Biochemist: The target is a phospholipase D-like domain-containing protein from Alphaproteobacteria.

Its sequence: MTLSRDLSVPWQSRPMQDVLQSLFLAELVSPGSQLWLLSAWVSDIEVVDNRARAFAGVRPDWPSAKIRLSGVIEALVTRGARVAIVMRDVDHNNPFLKRLEEIQRSARGHLGIALGEAAHEKTIVGDDYVFGGSMNLTHYGLTSNDEHMLLRVDPAAAARRRLAIDQRWKGALRWQ

The starting minibinder: SFEDMDFPINLSDDLSVEERREQLDGLLEFFANIAFGRLGTTGTDDEHRLAADLLDAFLAFFEDFLKS

Structure prediction before any mutation:
């Protein structure tokens, strides 16, 4: 029996942390209307390095520390952005799920949570971009292995992806 | 209006310094495109200044990282 695949390892690699920090800071500076996060396995990872208080202009209330994913989600929903998170119903995710449920109580319907067996991909979709699998990397001679993902700025593609995800998950999302 | 742009991301830990720099430059371009594109002409001067200050802080953060 394979007891663990720590799938949060890809979320914790340095290149992934750079992507997540860039993405979430852009959302905090200039919020979109809705953000989707899909991952089978999620931990409350550190995603923004505020130890030098470099981001005090956006979040003067953030401590001189690395900011965890839950803290970023809380900041987004407090600013009125809608955040929808899809993950598996597995024990690994329970600590993060409990934290999200705490945030949800004061999110005024801006935080949606879905648990589902079919959450197999890692993707983040904003109003104008999609971050996910490497389908286009083979076009440029890159390999389509687990180490390659694509951040695509394309509002039309993002809109199509959000419609597909919403159609699949809207019935399972709990907004309170 | 946004231009369609692709930023391939290699998650490998064994990237060269030059590969890491190129990838970080792409992330800075991504940040600028999203932040300033959404502000557009309707954002206030204060909002644009905040976004510009954060872009500068972000660039300085990456440059310090690449040196260490």
């Amino acid at each position: 029996m394979t007891l663990s695949r720590d799938l949060s390892v890809p979320w914790q690699s340095r290149p992934m942390q750079d992507v997540l920090q860039s993405l979430f800071l852009a959302e905090l500076v200039s919020p979109g209307s809705q953000l989707w996060l899909l991952s089978a396995w999620v931990s409350d990872i550190e995603v923004v390095d505020n130890r030098a208080r470099a981001f005090a202009g956006v979040r003067p209330d953030w401590p001189s520390a690395k900011i965890r994913l839950s803290g970023v989600i809380e900041a987004l929903v407090t600013r009125g952005a809608r955040v929808a998170i899809v993950m598996r119903d597995v024990d690994h995710n329970n600590p993060f799920l409990k934290r999200l449920e705490e945030i949800q109580r004061s999110a005024r319907g801006h935080l949606g949570i879905a648990l589902g067996e079919a959450a197999h991909e890692k993707t983040i979709v904003g109003d104008d971009y999609v971050f996910g699998g490497s389908m286009n990397l083979t076009h440029y001679g890159l390999t389509s292995n687990d180490e390659h993902m694509l951040l695509r700025v394309d509002p039309a593609a993002a809109a199509r992806r959000r419609l597909a995800i919403d159609q699949r998950w809207k019935g399972a999302l709990r907004w309170q | 209006s946004f231009e369609d742009m692709d930023f391939p991301i290699n998650l490998s830990d064994d990237l060269s310094v030059e590969e890491r720099r190129e990838q970080l430059d792409g992330l800075l371009e991504f940040f600028a495109n999203i932040a300033f594109g959404r502000l557009g002409t309707t954002g206030t001067d204060d909002e644009h200044r905040l976004a510009a200050d954060l872009l500068d802080a972000f660039l300085a953060f990456f440059e310090d990282f690449l040196k260490s």

Structural biologist: All the structures and binding outcomes here are computed predictions, not measurements.

Biochemist: In the binder's strand, Phe7 packs against target Leu151 and Val153 and makes a backbone hydrogen bond with that leucine. Does asparagine in its place raise, lower or preserve binding?

Structural biologist: It lowers predicted binding sharply, leaving no reliable pose. Asparagine is polar and a poor strand former, so it may undermine pairing with the target's strand.

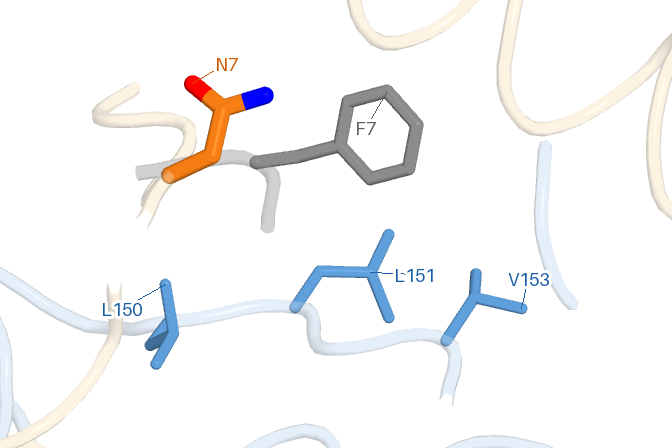
Asparagine (orange) in place of Phe7 (gray), overlaid on the earlier pose, with target Leu150, Leu151 and Val153 (blue). Each close-up shows one of several predicted models, with close polar atoms joined by dashes; the description keeps to bonds found in a majority of the models.

Biochemist: Leu27, in the binder's first helix, touches target Asp18, Val19 and Ser22. Would histidine there mature affinity?

Structural biologist: No, predicted affinity stays flat. Histidine keeps those contacts and hydrogen-bonds to Ser22, perhaps just repaying the cost of burying a polar ring.

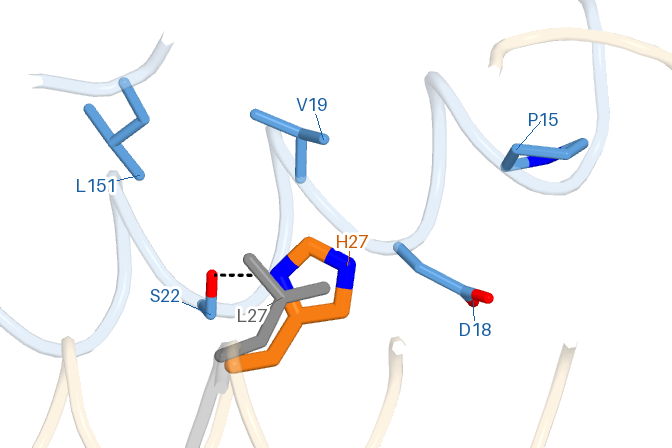
Histidine in place of Leu27, with target Asp18, Val19 and Ser22.

Biochemist: The binder's strand residue Asp6 forms a salt bridge with target Arg152, and its first-helix Leu39 touches target Ser30. Do asparagine in place of Asp6 and arginine in place of Leu39 damage the interface?

Structural biologist: Yes, binding is expected to suffer badly, and no dependable complex emerges. Losing the salt bridge could matter, but either substitution might be responsible.

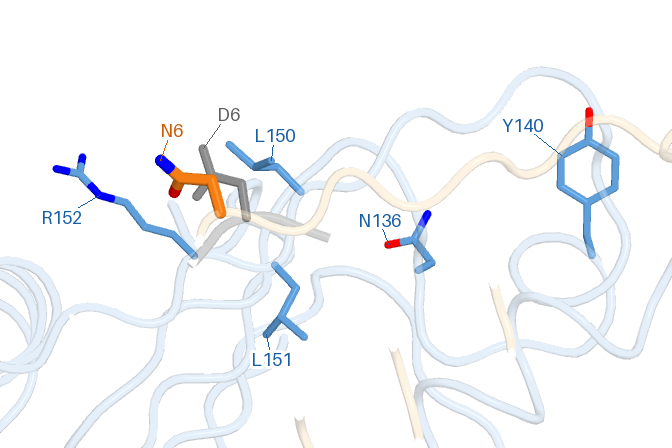
Asparagine in place of Asp6, with target Tyr140, Leu150 and Arg152.

Biochemist: Is valine in place of Leu39, beside target Ser30, deleterious by itself?

Structural biologist: Yes, severely in the prediction, which yields no trustworthy pose. Valine is shorter and less suited to helices, though so modest a contact hardly explains so large a loss.

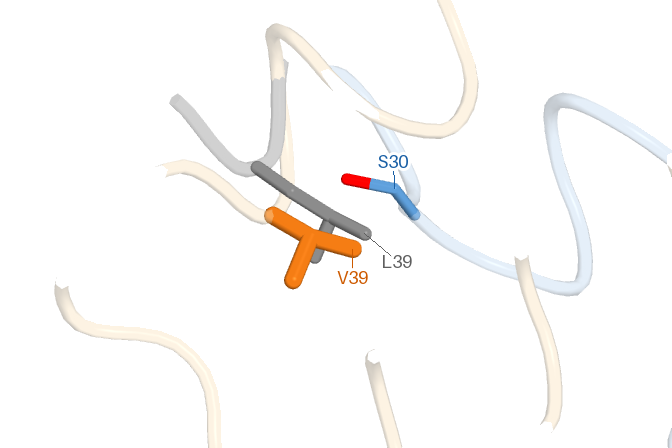
Valine in place of Leu39, with target Ser30.

Biochemist: Gln23, in the binder's first helix, only grazes target Pro15. My colleague expects serine there to weaken binding. Do you agree?

Structural biologist: Yes, predicted binding is weaker. Serine has no lasting target contact, and binder Phe2 loses touch with target Pro155, but the cause is unclear.

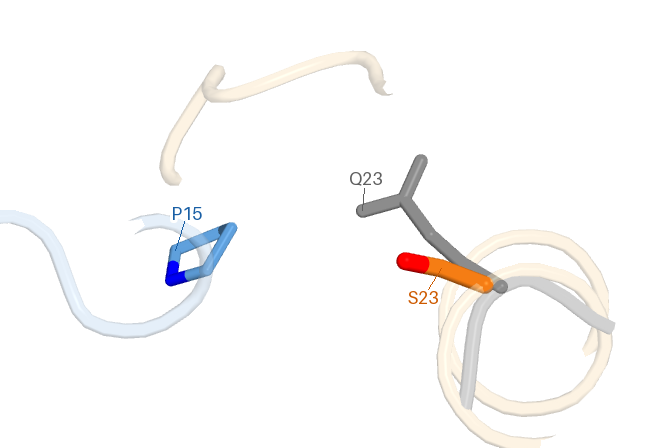
Serine in place of Gln23, with target Pro15.

Biochemist: On that helix, Leu24 meets target Asp18, while Phe30 nestles among target Ser22, Leu23, Tyr129, Leu151 and Val153. What do methionine in place of Leu24 and tyrosine in place of Phe30 do to binding?

Structural biologist: They greatly lower predicted binding, and the pose becomes uncertain. Tyrosine's hydroxyl may not suit that largely nonpolar pocket, although methionine could share the blame.

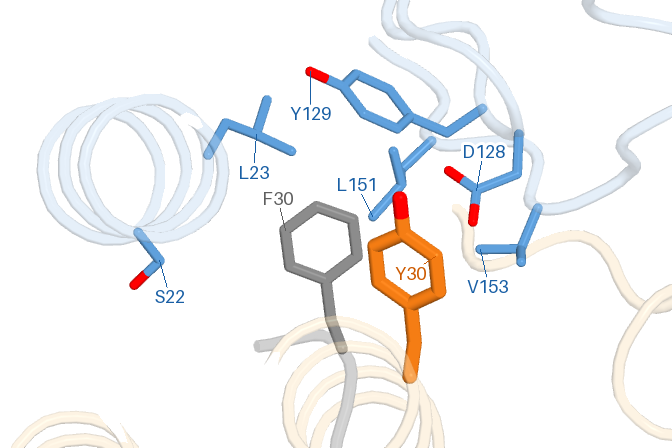
Tyrosine in place of Phe30, with target Leu23, Tyr129, Leu151 and Val153.

Biochemist: Leu54, in the binder's second helix, rests against target Val29, Phe55 and Val58. Would threonine there count as affinity-maturing?

Structural biologist: Yes, predicted affinity rises greatly, and this variant replaces the starting design as the baseline. Threonine touches the same residues, so contacts don't explain the gain. Its smaller size may let the helix settle better.

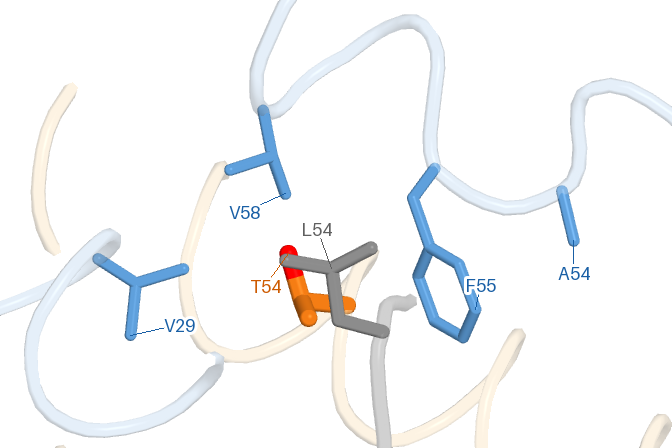
Threonine in place of Leu54, with target Val29, Phe55 and Val58.

Biochemist: The binder's strand residue Asn10 touches target His148. Its first-helix Arg38 forms salt bridges with target Glu27 and Asp128 and hydrogen-bonds to the backbone of target Ser30. Do tyrosine in place of Asn10 and histidine in place of Arg38 harm the interface?

Structural biologist: Yes, modelled binding suffers. Tyrosine adds contact with target Asp146, and histidine hydrogen-bonds to Ser30 and Asp128, but the salt bridges vanish. That may be the cost, though neither substitution is isolated.

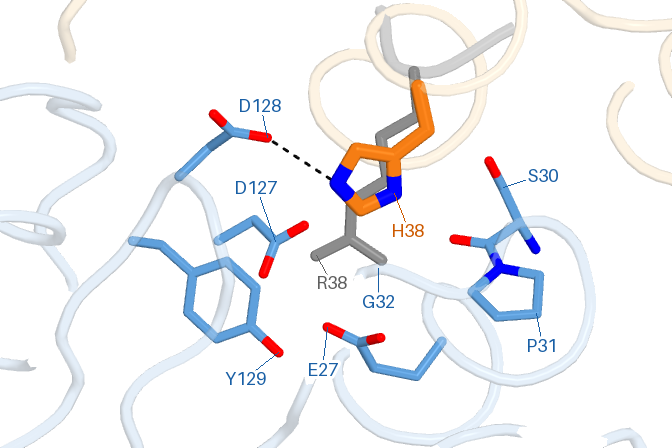
Histidine in place of Arg38, with target Glu27, Ser30 and Asp128.

Biochemist: Ala51, in the binder's second helix, has no consistent target contact. Is lysine there deleterious?

Structural biologist: Yes, computed binding weakens. Lysine reaches target Val29, while binder Ile34 loses target Asp128. A long, charged side chain may fit awkwardly beside that nonpolar valine.

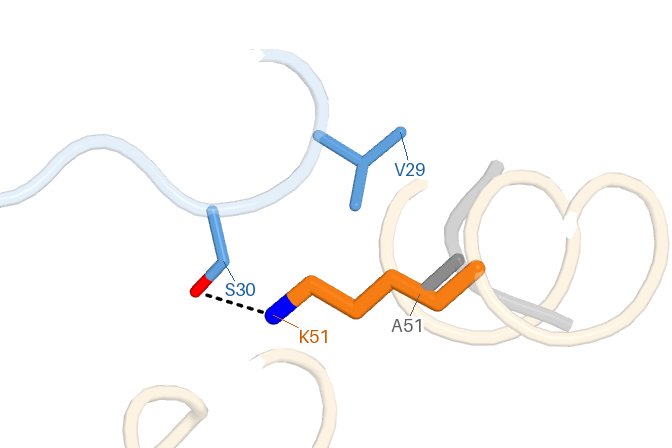
Lysine in place of Ala51, with target Val29 and Ser30.

Biochemist: The backbone of Ala35, in the binder's first helix, hydrogen-bonds to target Ser30. Does threonine there bind more poorly, as my colleague suspects?

Structural biologist: No, predicted binding is comparable, so alanine stays. Threonine lies against target Ala26, Val29 and Ser30, but its lower helix preference may offset the added packing.

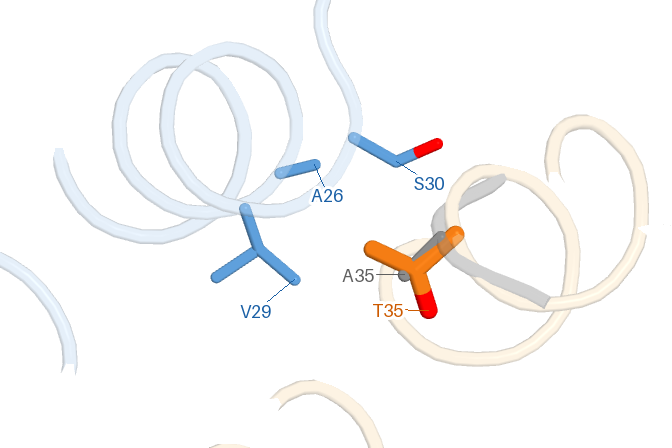
Threonine in place of Ala35, with target Ala26, Val29 and Ser30.

Biochemist: Phe58, in the binder's second helix, contacts target Gln21 and Ser22. Does leucine there raise, lower or preserve binding?

Structural biologist: It raises predicted binding and joins Thr54 in the baseline. Leucine keeps those contacts, while binder Phe61 gains target Gln21 and binder Phe62 gains target Asp18. Less bulk probably lets these neighbours approach.

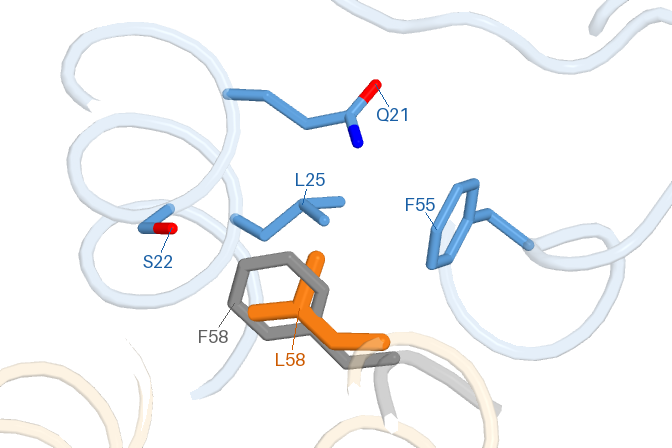
Leucine in place of Phe58, with target Gln21 and Ser22.

Biochemist: Would valine in place of binder Gln23, which brushes target Pro15, mature affinity?

Structural biologist: No, computed affinity stays level, and glutamine remains. Valine loses that contact just as serine does, so the lost contact alone seems not to explain serine's penalty.

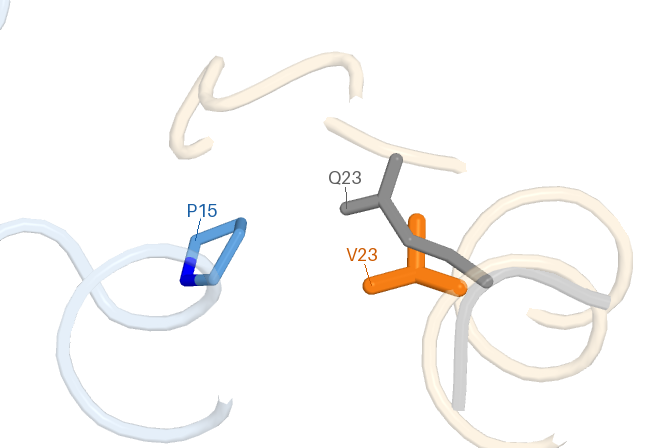
Valine in place of Gln23, with target Pro15.

Biochemist: The binder's loop residue Phe2 touches target Asp128 and Pro155, and its Phe7 pairs with and leans on target Leu151. Do isoleucine in place of Phe2 and valine in place of Phe7 damage the interface?

Structural biologist: No, binding is predicted to benefit, and both enter the baseline. Isoleucine keeps the loop contacts; valine loses the packing but retains the backbone hydrogen bond. Unlike asparagine, valine favors strands, which may help, but neither substitution can be credited alone.

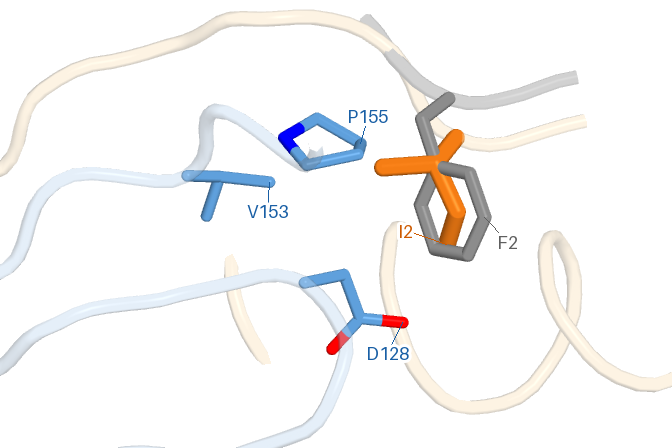
Isoleucine in place of Phe2, with target Asp128 and Pro155.

Biochemist: In the binder's second helix, Phe61 touches target Gln21 and Asp49, and Phe62 touches target Asp18. Are leucine in place of Phe61 and isoleucine in place of Phe62 deleterious?

Structural biologist: No, the pair is predicted to be neutral and isn't kept. Leucine contacts target Asp49 and Phe55, while isoleucine has no steady partner. Binder Leu58 trades target Ser22 for Leu25 and Phe55, perhaps compensating.

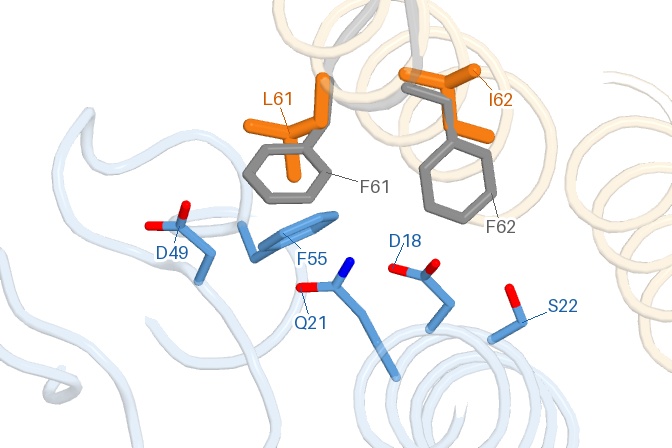
Leucine and isoleucine in place of Phe61 and Phe62, with target Asp18, Gln21, Asp49 and Phe55.

Biochemist: Binder Phe30 now sits among target Leu23, Tyr129, Leu151 and Val153. Is my colleague right that glutamine there binds more poorly than the baseline?

Structural biologist: Yes, according to the prediction. Glutamine keeps only Leu151 and Val153, and binder Ile2 loses its contacts. A polar amide probably fills this pocket less well than a phenyl ring.

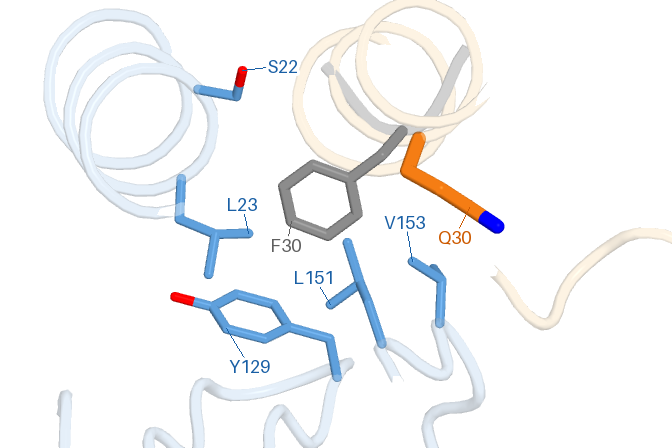
Glutamine in place of Phe30, with target Leu23, Tyr129, Leu151 and Val153.

Biochemist: Next door, binder Phe31 covers target Leu25, Ala26 and Val29. How does arginine in its place affect binding?

Structural biologist: It lowers predicted binding steeply. Only the Ala26 contact survives, suggesting that a charged side chain cannot replace the ring on this hydrophobic patch.

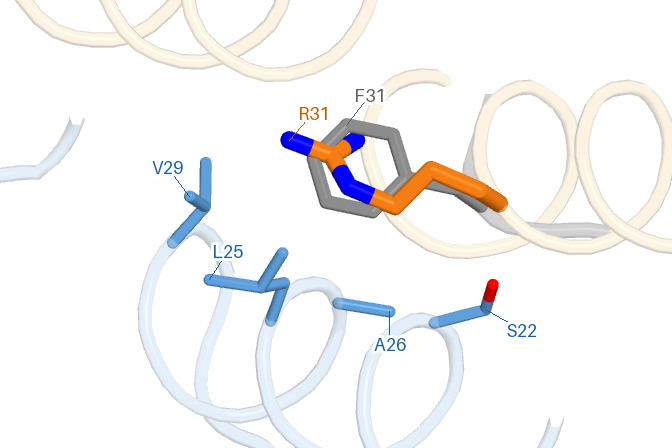
Arginine in place of Phe31, with target Leu25, Ala26 and Val29.

Biochemist: Which variant is best overall?

Structural biologist: The one carrying Ile2, Val7, Thr54 and Leu58, which is predicted to bind far better than the starting design.

Its sequence: SIEDMDVPINLSDDLSVEERREQLDGLLEFFANIAFGRLGTTGTDDEHRLAADTLDALLAFFEDFLKS

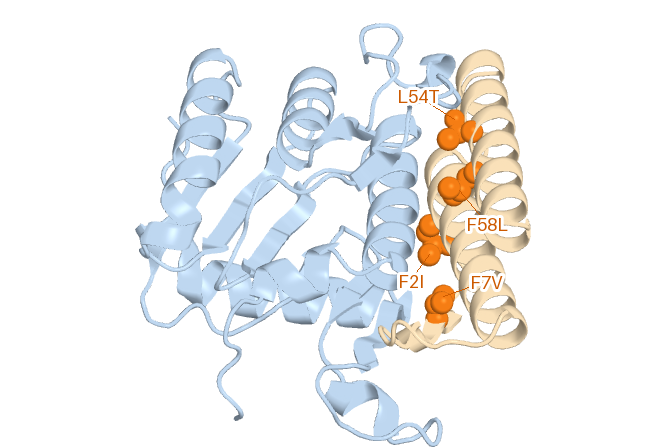
The final complex, with the target pale blue, the binder pale orange and side chains that differ from the start as orange spheres.

Biochemist: What does this target want from a binder?

Structural biologist: The predictions favor a binder strand whose Met5, Val7 and Ile9 pair with the backbone of target Val153, Leu151 and Met149. Position 7 seems to need a nonpolar strand former, though not necessarily a ring.

On the first helix, they favor phenylalanine at positions 30 and 31 against the target's hydrophobic surfaces, and leucine at 39. The best variant also keeps salt bridges from binder Asp6 to target Arg152 and from binder Arg38 to target Glu27 and Asp128, although their value is inferred only from paired substitutions.

On the second helix, they favor modest bulk: alanine at 51, threonine at 54 and leucine at 58. They argue against asparagine at 7, serine at 23, polar or charged replacements at 30 and 31, valine at 39 and lysine at 51.